# Fitting a nanobody to an actinomycete cupin domain

The starting design was a 126-residue nanobody directed at an (S)-ureidoglycine aminohydrolase cupin domain-containing protein from Actinomycetes.

Target: MTDHLLAPNAVLQGADVALADNPLAPEDVVAGSPRSGIVSLAAVGDTEVGVWELGVGVVQDTEVDEAFVVLSGEATVDFADGTPSLELRAGSIGRLAAGARTTWTVRETLRKVYVA

Starting nanobody: QVQLQESGGGLVMTGGSLRLSCAVSGRTFDNLAVAWFRQAPGKEREFVSGMRIIVGKTYSADSVKDRFTISRDKTKNTVYLQMNSLKPEDTAVYYCAAGDSGKAAGGFPESRFDYWGQGTQVTVSS

Predicted complex (target, then binder):
Amino acid sequence: MTDHLLAPNAVLQGADVALADNPLAPEDVVAGSPRSGIVSLAAVGDTEVGVWELGVGVVQDTEVDEAFVVLSGEATVDFADGTPSLELRAGSIGRLAAGARTTWTVRETLRKVYVA
Amino acid sequence: QVQLQESGGGLVMTGGSLRLSCAVSGRTFDNLAVAWFRQAPGKEREFVSGMRIIVGKTYSADSVKDRFTISRDKTKNTVYLQMNSLKPEDTAVYYCAAGDSGKAAGGFPESRFDYWGQGTQVTVSS
């Protein structure tokens, strides 16, 4: 029904991938009414490749160990422990440590490919 | 919206075995992480074993990892928990839970799981 797995020797356009709703806990929404979406596309070894999206607003999260590439959008990621903030835009390649407590201020709906 | 149906609980003697099943519907199976949790009377619910379906790698709590094995059958959209060498302290209600696969990359805390089954009772007698 909503099976969009990325087959071996194939390609998808990340901007066009349909996402499933990723409900946000109300306590994690600091400002606005952002919507989030996510889909798992493939496994490579013990890692998963997928697409994630977060709409305009401010959301708190606890991160997993991941690397990502931003496809579109604009956001700032602030860290509770004082680690310098990340400024994200199309083409940004980033890494998040497991357990990092973050606040995402999304100014344009942000879509990223993640590996985790 | 994901529906989870547990089955396979019951009464078993110490040292015995039981296999729990969790049938999953409502969303693409490969997009999910599925885990078993359990809650004994008077105790907090605890993680037992879990996996991200698309990846297939399994994780189990230290207390059960030598005795319990989680597995999946993608043709039946079903996750299993094979429980061997059962002990009285394994007595609990066992819950199947599901959430987005990407959210479970760093582990299996309850907060990563949005959908829960009703639970199935496992009772291990002396």

No binder described here was made or assayed; all structures and binding effects are predictions. Numbering runs sequentially along each chain.

All three binding loops met the target. In CDR1, Thr28 and Asp30 rested on target Asp3 and Leu5. In CDR2, Arg52 and Lys57 formed salt bridges with target Glu48 and Asp46, while Ile54 and Val55 packed nearby. In CDR3, Ser101 and the Gly102 backbone hydrogen-bonded to target Glu48, and Ala105 lay against target Val64 and Ala116.

Each candidate was built on and compared with the template, the best design up to that point. Substitutions always refer to the nanobody.

## Thr28Asn/Arg52His

Thr28 touched target Asp3. Arg52 paired with target Glu48 and hydrogen-bonded to the backbone of Asp46 and Ala116.

The predicted effect was strongly negative, with no reliable pose, so the starting design remained the template. Histidine is shorter than arginine and mostly neutral, and probably could not sustain that network.

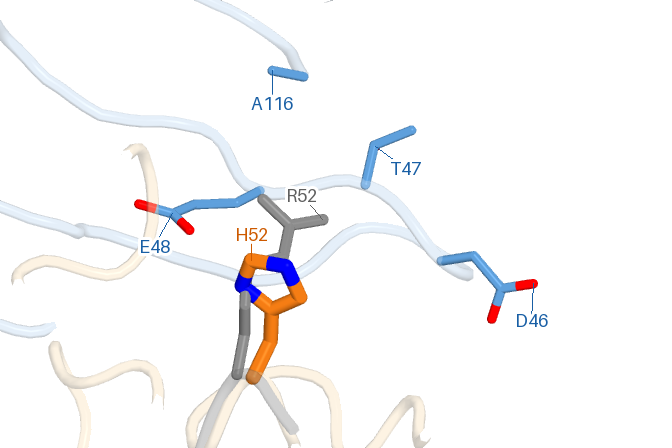
Arg52His laid onto the template's pose near target Asp46, Glu48 and Ala116, with the old side chain gray, the new one orange and target residues blue. Each close-up shows one of several predicted models, with close polar atoms joined by dashes; only those that persist from model to model count as bonds in the text.

## Asn31Asp/Ile54Lys/Ser101Tyr

Asn31 grazed target Val39 and Ser40, Ile54 packed on target Ser40, Leu41, Ala42 and Glu48, and Ser101 hydrogen-bonded to that glutamate.

This candidate was predicted to bind far worse and could not be placed with confidence. A charge on a packing surface or a bulky ring at 101 could each have been responsible.

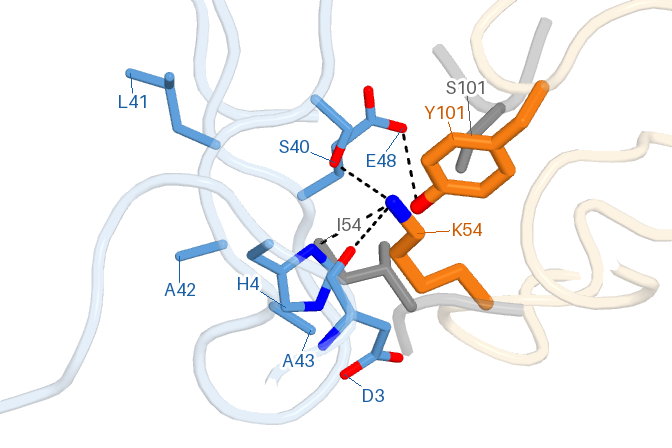
Ile54Lys and Ser101Tyr near target Ser40, Ala42 and Glu48.

## Thr28Asp/Ser101Leu

These substitutions replaced the threonine beside target Asp3 and the serine bonded to target Glu48.

Predicted binding was sharply reduced, and no convincing pose emerged. Leucine cannot donate a side-chain hydrogen bond, and the new aspartate may have repelled the target's Asp3.

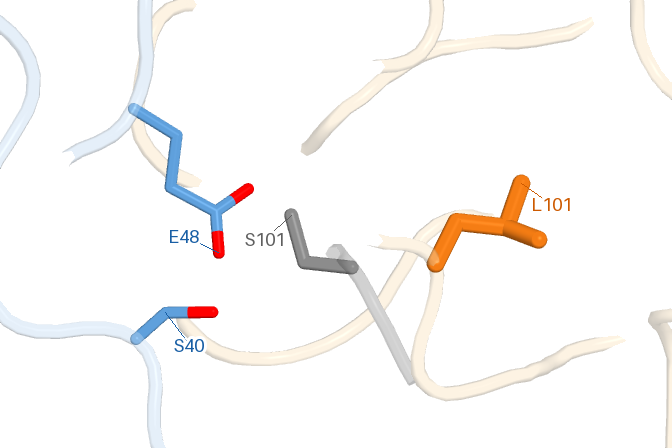
Ser101Leu laid onto the template's pose beside target Ser40 and Glu48.

## Asn31Phe/Ile54Asn

Asn31 lay at the edge of the target strand carrying Ser40, and Ile54 packed along it.

By the model, the candidate was much less likely to bind, and its placement was uncertain. The strand may favor a compact polar residue at 31 and a nonpolar one at 54; this pair offered neither.

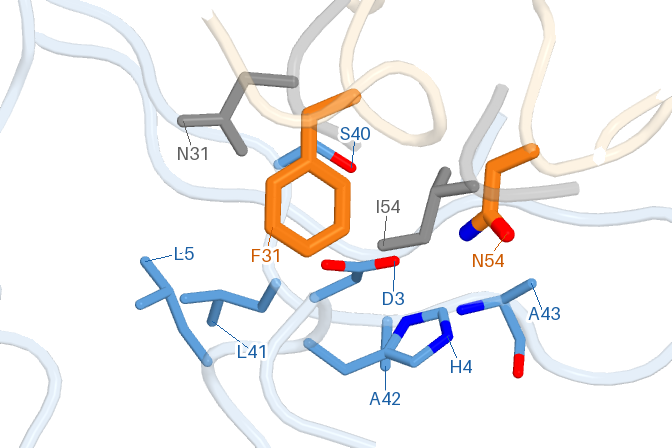
Ile54Asn and Asn31Phe near target Leu5, Ser40 and Ala42.

## Arg52Tyr/Val55Ser

Arg52 held the salt bridge to target Glu48, and Val55 packed against target Asp46 and Glu48.

The pair was predicted to be very harmful, leaving no trustworthy pose. Tyrosine lacks arginine's charge and serine offers little packing surface, so CDR2 probably lost its grip.

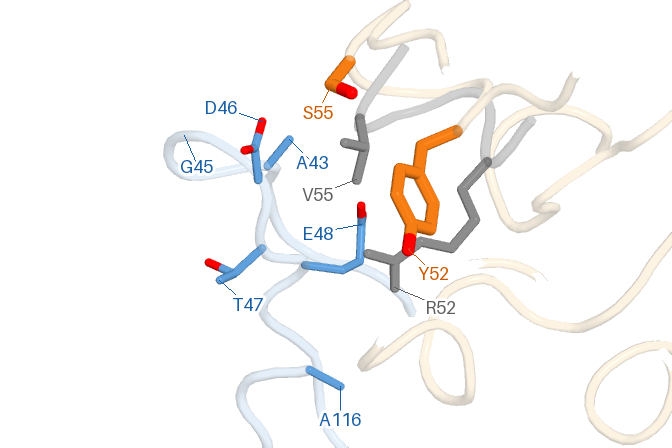
Val55Ser and Arg52Tyr around target Asp46, Glu48 and Ala116.

## Asp30Tyr/Ile54Val/Ser101Glu

Asp30 rested on target Leu5, Ile54 covered the strand around target Ala42, and Ser101 bonded to target Glu48.

The model made binding far less likely and settled on no clear pose. Glutamate facing another glutamate was a plausible cause, whereas the trim from isoleucine to valine was chemically mild.

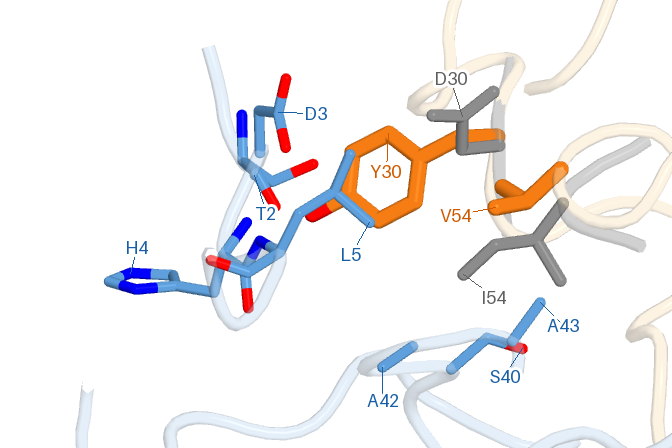
Ile54Val and Asp30Tyr laid onto the template's pose near target His4, Leu5 and Ala42.

## Thr28Tyr/Ser101Lys

The contacts at stake were Thr28's with target Asp3 and Ser101's with target Glu48.

The candidate lacked a dependable pose, and its predicted binding was greatly reduced. Lysine might have complemented the glutamate, but position 101 may simply have had little room. The tyrosine could also have contributed.

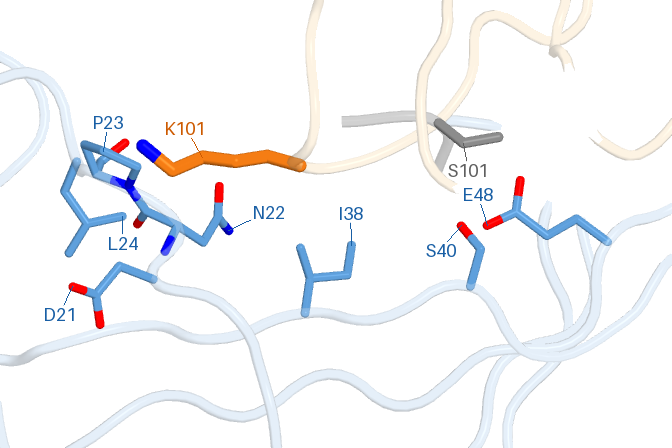
Ser101Lys laid onto the template's pose near target Asn22, Ile38 and Glu48.

## Arg52Ser/Ile54Met/Gly102Lys

Arg52, Ile54 and the Gly102 backbone all met target Glu48, through charge, packing and a hydrogen bond respectively.

The predicted effect was negative, and the template stayed. Ser52 only brushed the glutamate, while Met54 packed on target Ser40 and Ala42, and Ser101 gained a bond to Ser40. Lys102 reached target Ile38 and Tyr114 and paired with Glu66, but sat near the like charge of target Lys112. These gains apparently did not repay the lost arginine.

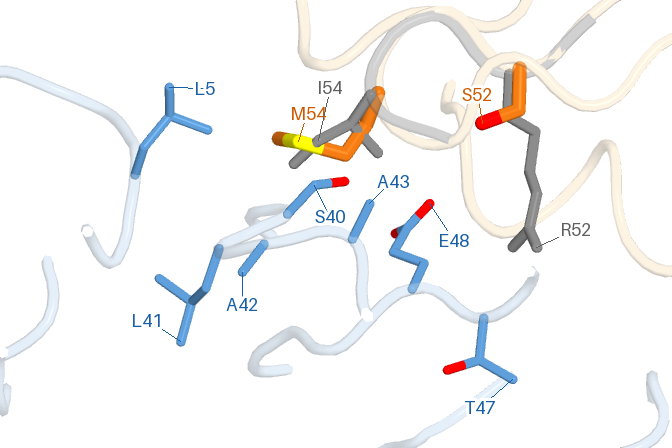
Ile54Met and Arg52Ser beside target Ser40, Ala42 and Glu48.

## Asp30Thr/Lys103Ala

Asp30 lay on target Leu5, while Lys103 only skimmed target Asn22, Pro23 and Val64.

The substitutions were predicted to be severely harmful, and no credible pose remained. Such light contacts did not explain so large a loss.

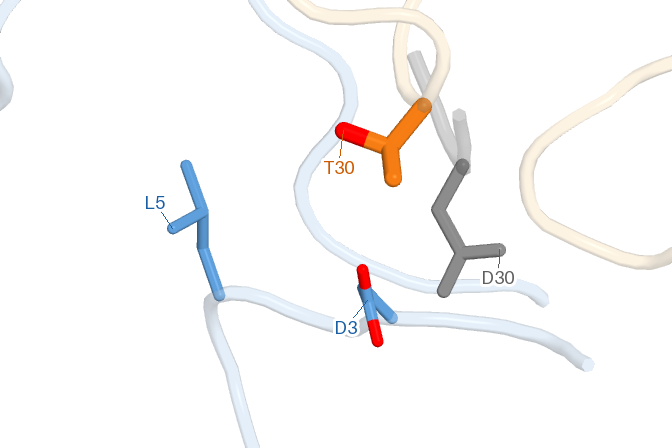
Asp30Thr near target Asp3 and Leu5.

## Val55Leu/Asp100Phe

Val55 packed on target Asp46 and Glu48, and Asp100 made glancing contact with target Asn22 and Ile38.

Predicted binding improved, and this candidate became the template. Leu55 extended its packing to target Ala43 and Thr47, although Lys57 stopped packing on Asp46. Phe100 settled against target Ala20, Asp21 and Ile38. Both probably buried more surface, and removing an aspartate near target Asp21 may have helped too.

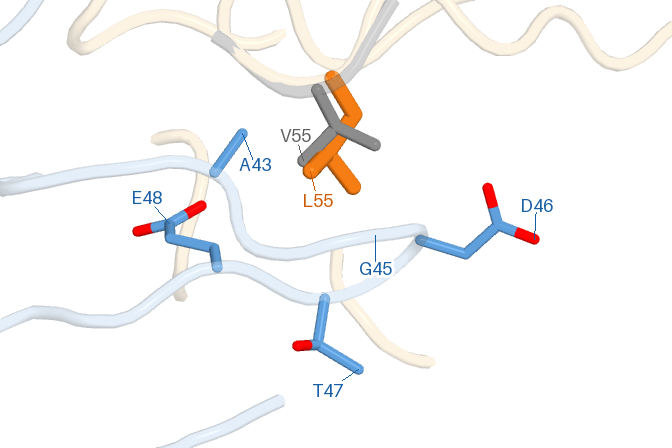
Val55Leu beside target Ala43, Asp46, Thr47 and Glu48.

## Ile54Val/Gly102Tyr/Asp114Tyr

In the new template, Ile54 packed on target Ala42 and Glu48. Gly102 lightly touched target Ile38, Glu48, Val64 and Tyr114, and the nanobody's Asp114 grazed target Pro23.

The candidate was predicted to bind better and took over as the template. Tyr102 packed among target Ile38, Trp52, Val64, Glu66, Tyr114 and Ala116, and hydrogen-bonded to Glu66 and Lys112. A ring with a polar tip seemed well suited to this hydrophobic pocket with its charged residues, though no candidate isolated it.

Val54 met target His4 and Glu48, and the nanobody's Tyr114 packed on target Pro23. Asp30 gained a bond to target His4, while Lys103 traded its bond to target Asn22 for packing on Ile38. Valine's success here suggested that its earlier partners, Asp30Tyr and Ser101Glu, had been the problem.

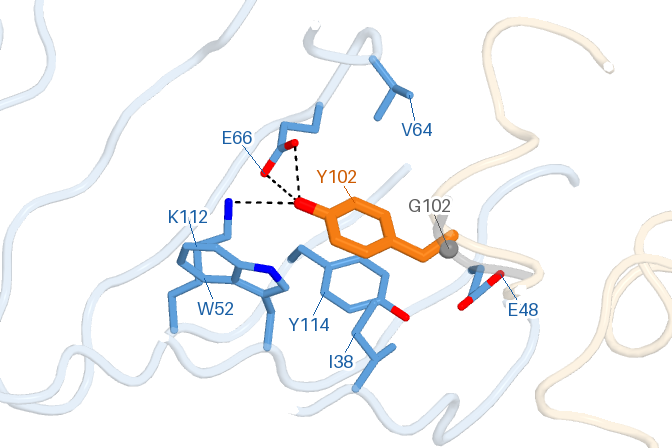
Gly102Tyr among target Ile38, Trp52, Val64, Glu66, Lys112 and Tyr114.

## Arg52Lys/Phe100Gly

Arg52 bridged target Glu48 and the Ala116 backbone. Phe100 covered target Ala20, Asp21, Asn22 and Ile38.

The predicted effect was heavily negative, so neither was kept. Lys52 held no lasting contact, Gly100 barely reached target Asn22, and CDR1 lost its bonds to target His4 and Ser40. Charge alone seemed insufficient at 52, though losing the ring could also have loosened the interface.

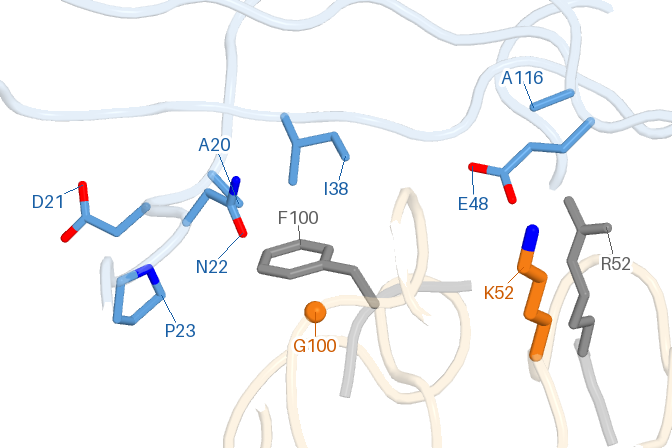
Phe100Gly and Arg52Lys near target Ala20, Asn22, Ile38 and Glu48.

## Leu55Arg/Phe100Leu

Leu55 lay across target Ala43, Asp46, Thr47 and Glu48, and Phe100 sat between the target's Ala20 loop and Ile38.

The nanobody was predicted to bind much worse and adopted a different pose. Arg55 paired with target Asp28, while Leu100 moved to target Glu48, Tyr114 and Ala116. The new salt bridge probably reflected displacement from a better fit.

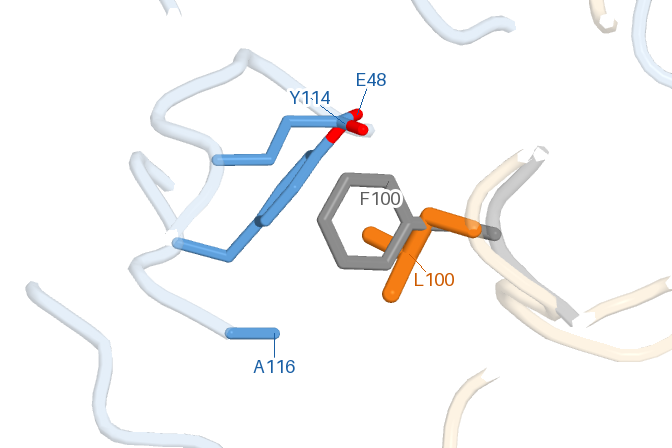
Phe100Leu near target Glu48, Tyr114 and Ala116, with the template laid onto the new pose.

## Leu55Tyr/Ser101Pro/Tyr102Gly

Leu55 packed around target Thr47, Ser101 bonded to target Glu48, and Tyr102 filled the pocket by target Trp52.

By the model, binding became far less likely, with no well-defined pose. Glycine would empty the pocket, while proline would remove a hydroxyl and constrain the loop.

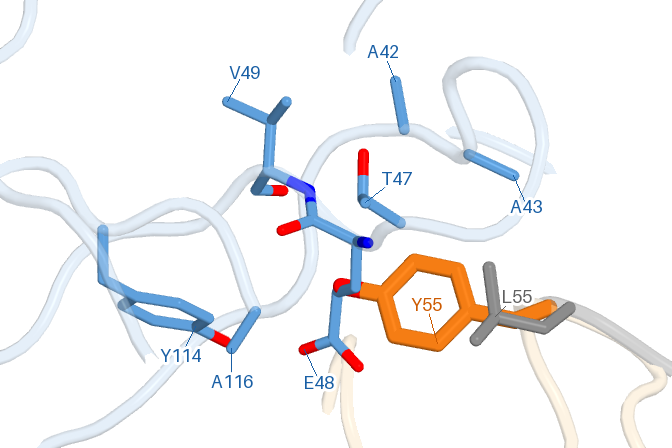
Leu55Tyr laid onto the template's pose near target Ala43, Thr47 and Glu48.

## Asn31Ile/Tyr102Gln/Arg112Tyr

Asn31 packed on target Val39 and bonded to the Ser40 backbone, and Tyr102 occupied its pocket. The nanobody's Arg112 paired with target Asp61 and bonded to the Thr62 backbone.

Predicted binding dropped steeply. The pose shifted, Ile31 and Tyr112 made no stable contacts, and Gln102 kept only target Ile38 and Tyr114. Arg52 also lost its bond to target Ala116. Removing several polar anchors together probably let the nanobody slide.

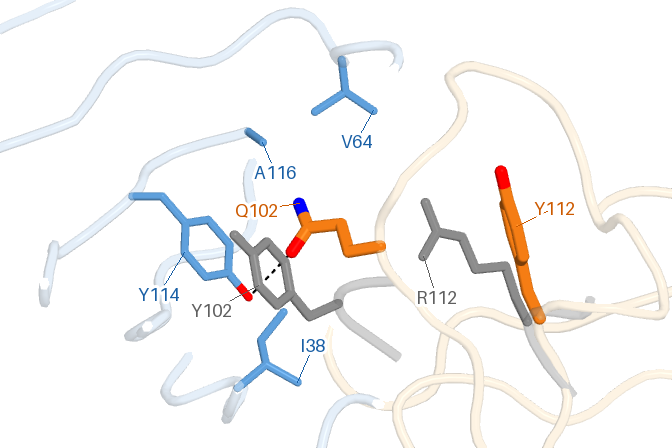
Tyr102Gln and Arg112Tyr with target Ile38, Val64 and Tyr114, the template laid onto the new pose.

## Thr28Ala/Asn31Ser/Ala105Met

Thr28 no longer had a steady partner. Asn31 met target Val39 and the Ser40 backbone, and Ala105 touched target Val64 and Ala116.

The predicted effect was positive, making this the new template. Ala28 brushed target Ala20, Ser31 kept the backbone bond, and Met105 packed on the same residues as alanine had. Val54 left target His4, and Leu55 left Glu48. Methionine may have filled its hydrophobic patch more fully, but the contacts alone did not explain the gain.

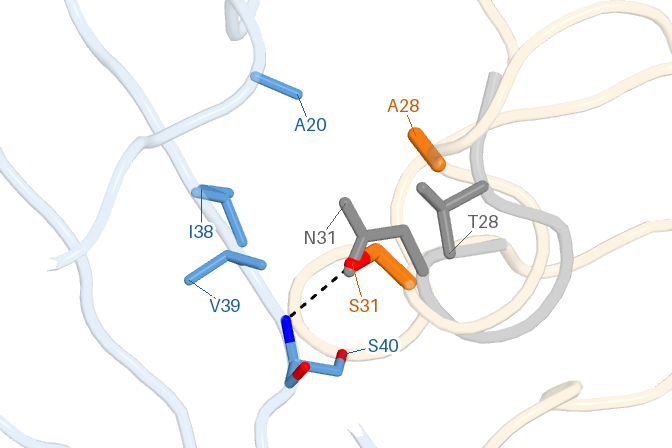
Asn31Ser and Thr28Ala near target Ala20, Val39 and Ser40.

## Leu55Tyr/Tyr102Arg/Arg112Tyr

Leu55 packed on target Ala43, Asp46 and Thr47, Tyr102 bonded to target Glu66 and Lys112, and Arg112 held target Asp61.

The set was predicted to be highly harmful and yielded no secure pose. Arginine at 102 would bring positive charge toward target Lys112, as lysine had, while tyrosine at 112 could not preserve the salt bridge.

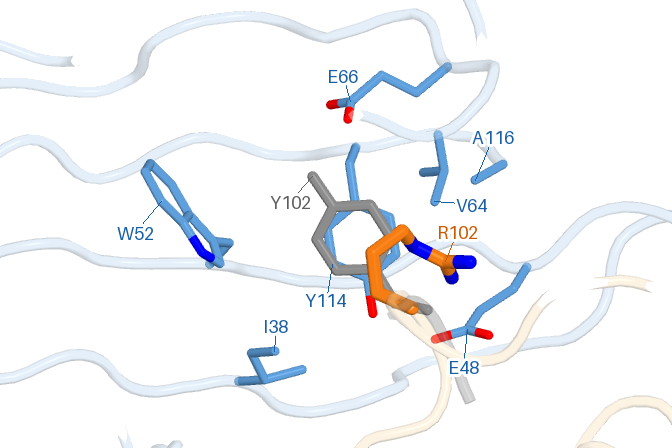
Tyr102Arg laid onto the template's pose among target Ile38, Trp52, Glu66 and Tyr114.

## Lys103Ile/Tyr114Ile/Tyr115His

Lys103 packed on target Ile38 and paired with Asp61. The nanobody's Tyr114 rested on target Pro23, and Tyr115 grazed target Asp21 and Pro23.

The candidate was predicted to bind far worse and was discarded. Ile114 still reached the proline, but Ile103 and His115 made no lasting contact. Asp30 lost target His4, and Val54 lost target Ser40 and Ala42. Removing the lysine's salt bridge was a likely contributor.

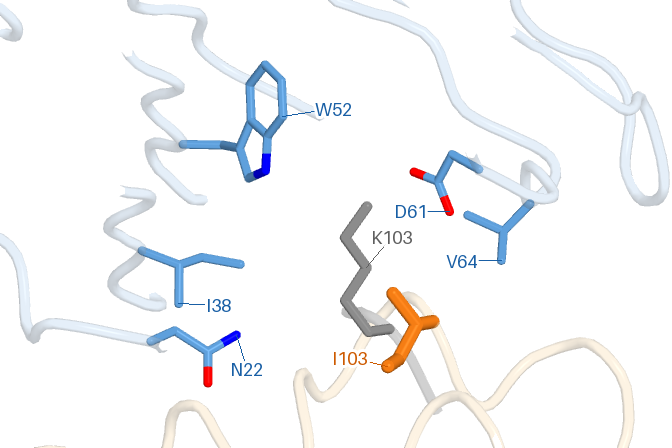
Lys103Ile near target Ile38, Trp52 and Asp61.

## The final design

The best design carried Thr28Ala/Asn31Ser/Ile54Val/Val55Leu/Asp100Phe/Gly102Tyr/Ala105Met/Asp114Tyr. It was predicted to bind far better than the start, with a confidently modelled interface.

Final nanobody: QVQLQESGGGLVMTGGSLRLSCAVSGRAFDSLAVAWFRQAPGKEREFVSGMRIVLGKTYSADSVKDRFTISRDKTKNTVYLQMNSLKPEDTAVYYCAAGFSYKAMGGFPESRFYYWGQGTQVTVSS

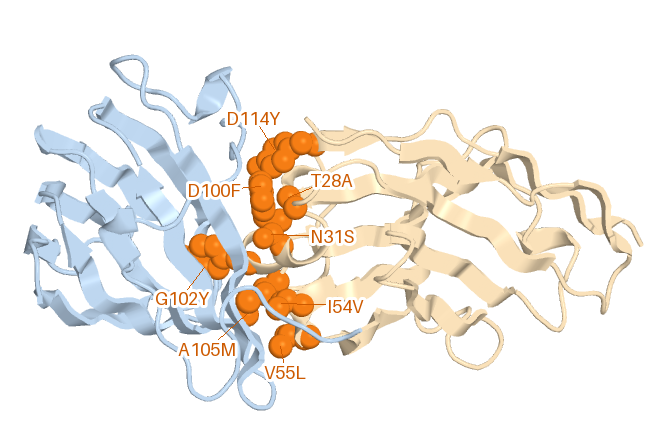
The final complex, with the target pale blue, the nanobody pale orange and side chains that differ from the start as orange spheres.

## What this target wants

The predictions favored polar anchors surrounded by well-fitted packing. Target Glu48 was best served by the nanobody's Arg52 and small Ser101, and target Asp61 by Lys103 and Arg112. Asp30 and a compact hydrogen-bonding residue at 31 secured target His4 and the Ser40 backbone.

For packing, the model favored tyrosine at 102 in the pocket by target Trp52, phenylalanine at 100 against target Ile38, and aliphatic residues at 54 and 55 along the target's Ser40–Glu48 stretch. Met105 on target Val64 and the nanobody's Tyr114 on target Pro23 completed the surface.

The predictions argued against replacing Arg52, even with lysine, enlarging Ser101, removing the positive charges at 103 and 112, or giving up the rings at 100 and 102. Polar or bulky aromatic residues at 55, and positive charge near target Lys112, also fared poorly. Because every candidate combined substitutions, these preferences remain inferences rather than isolated effects.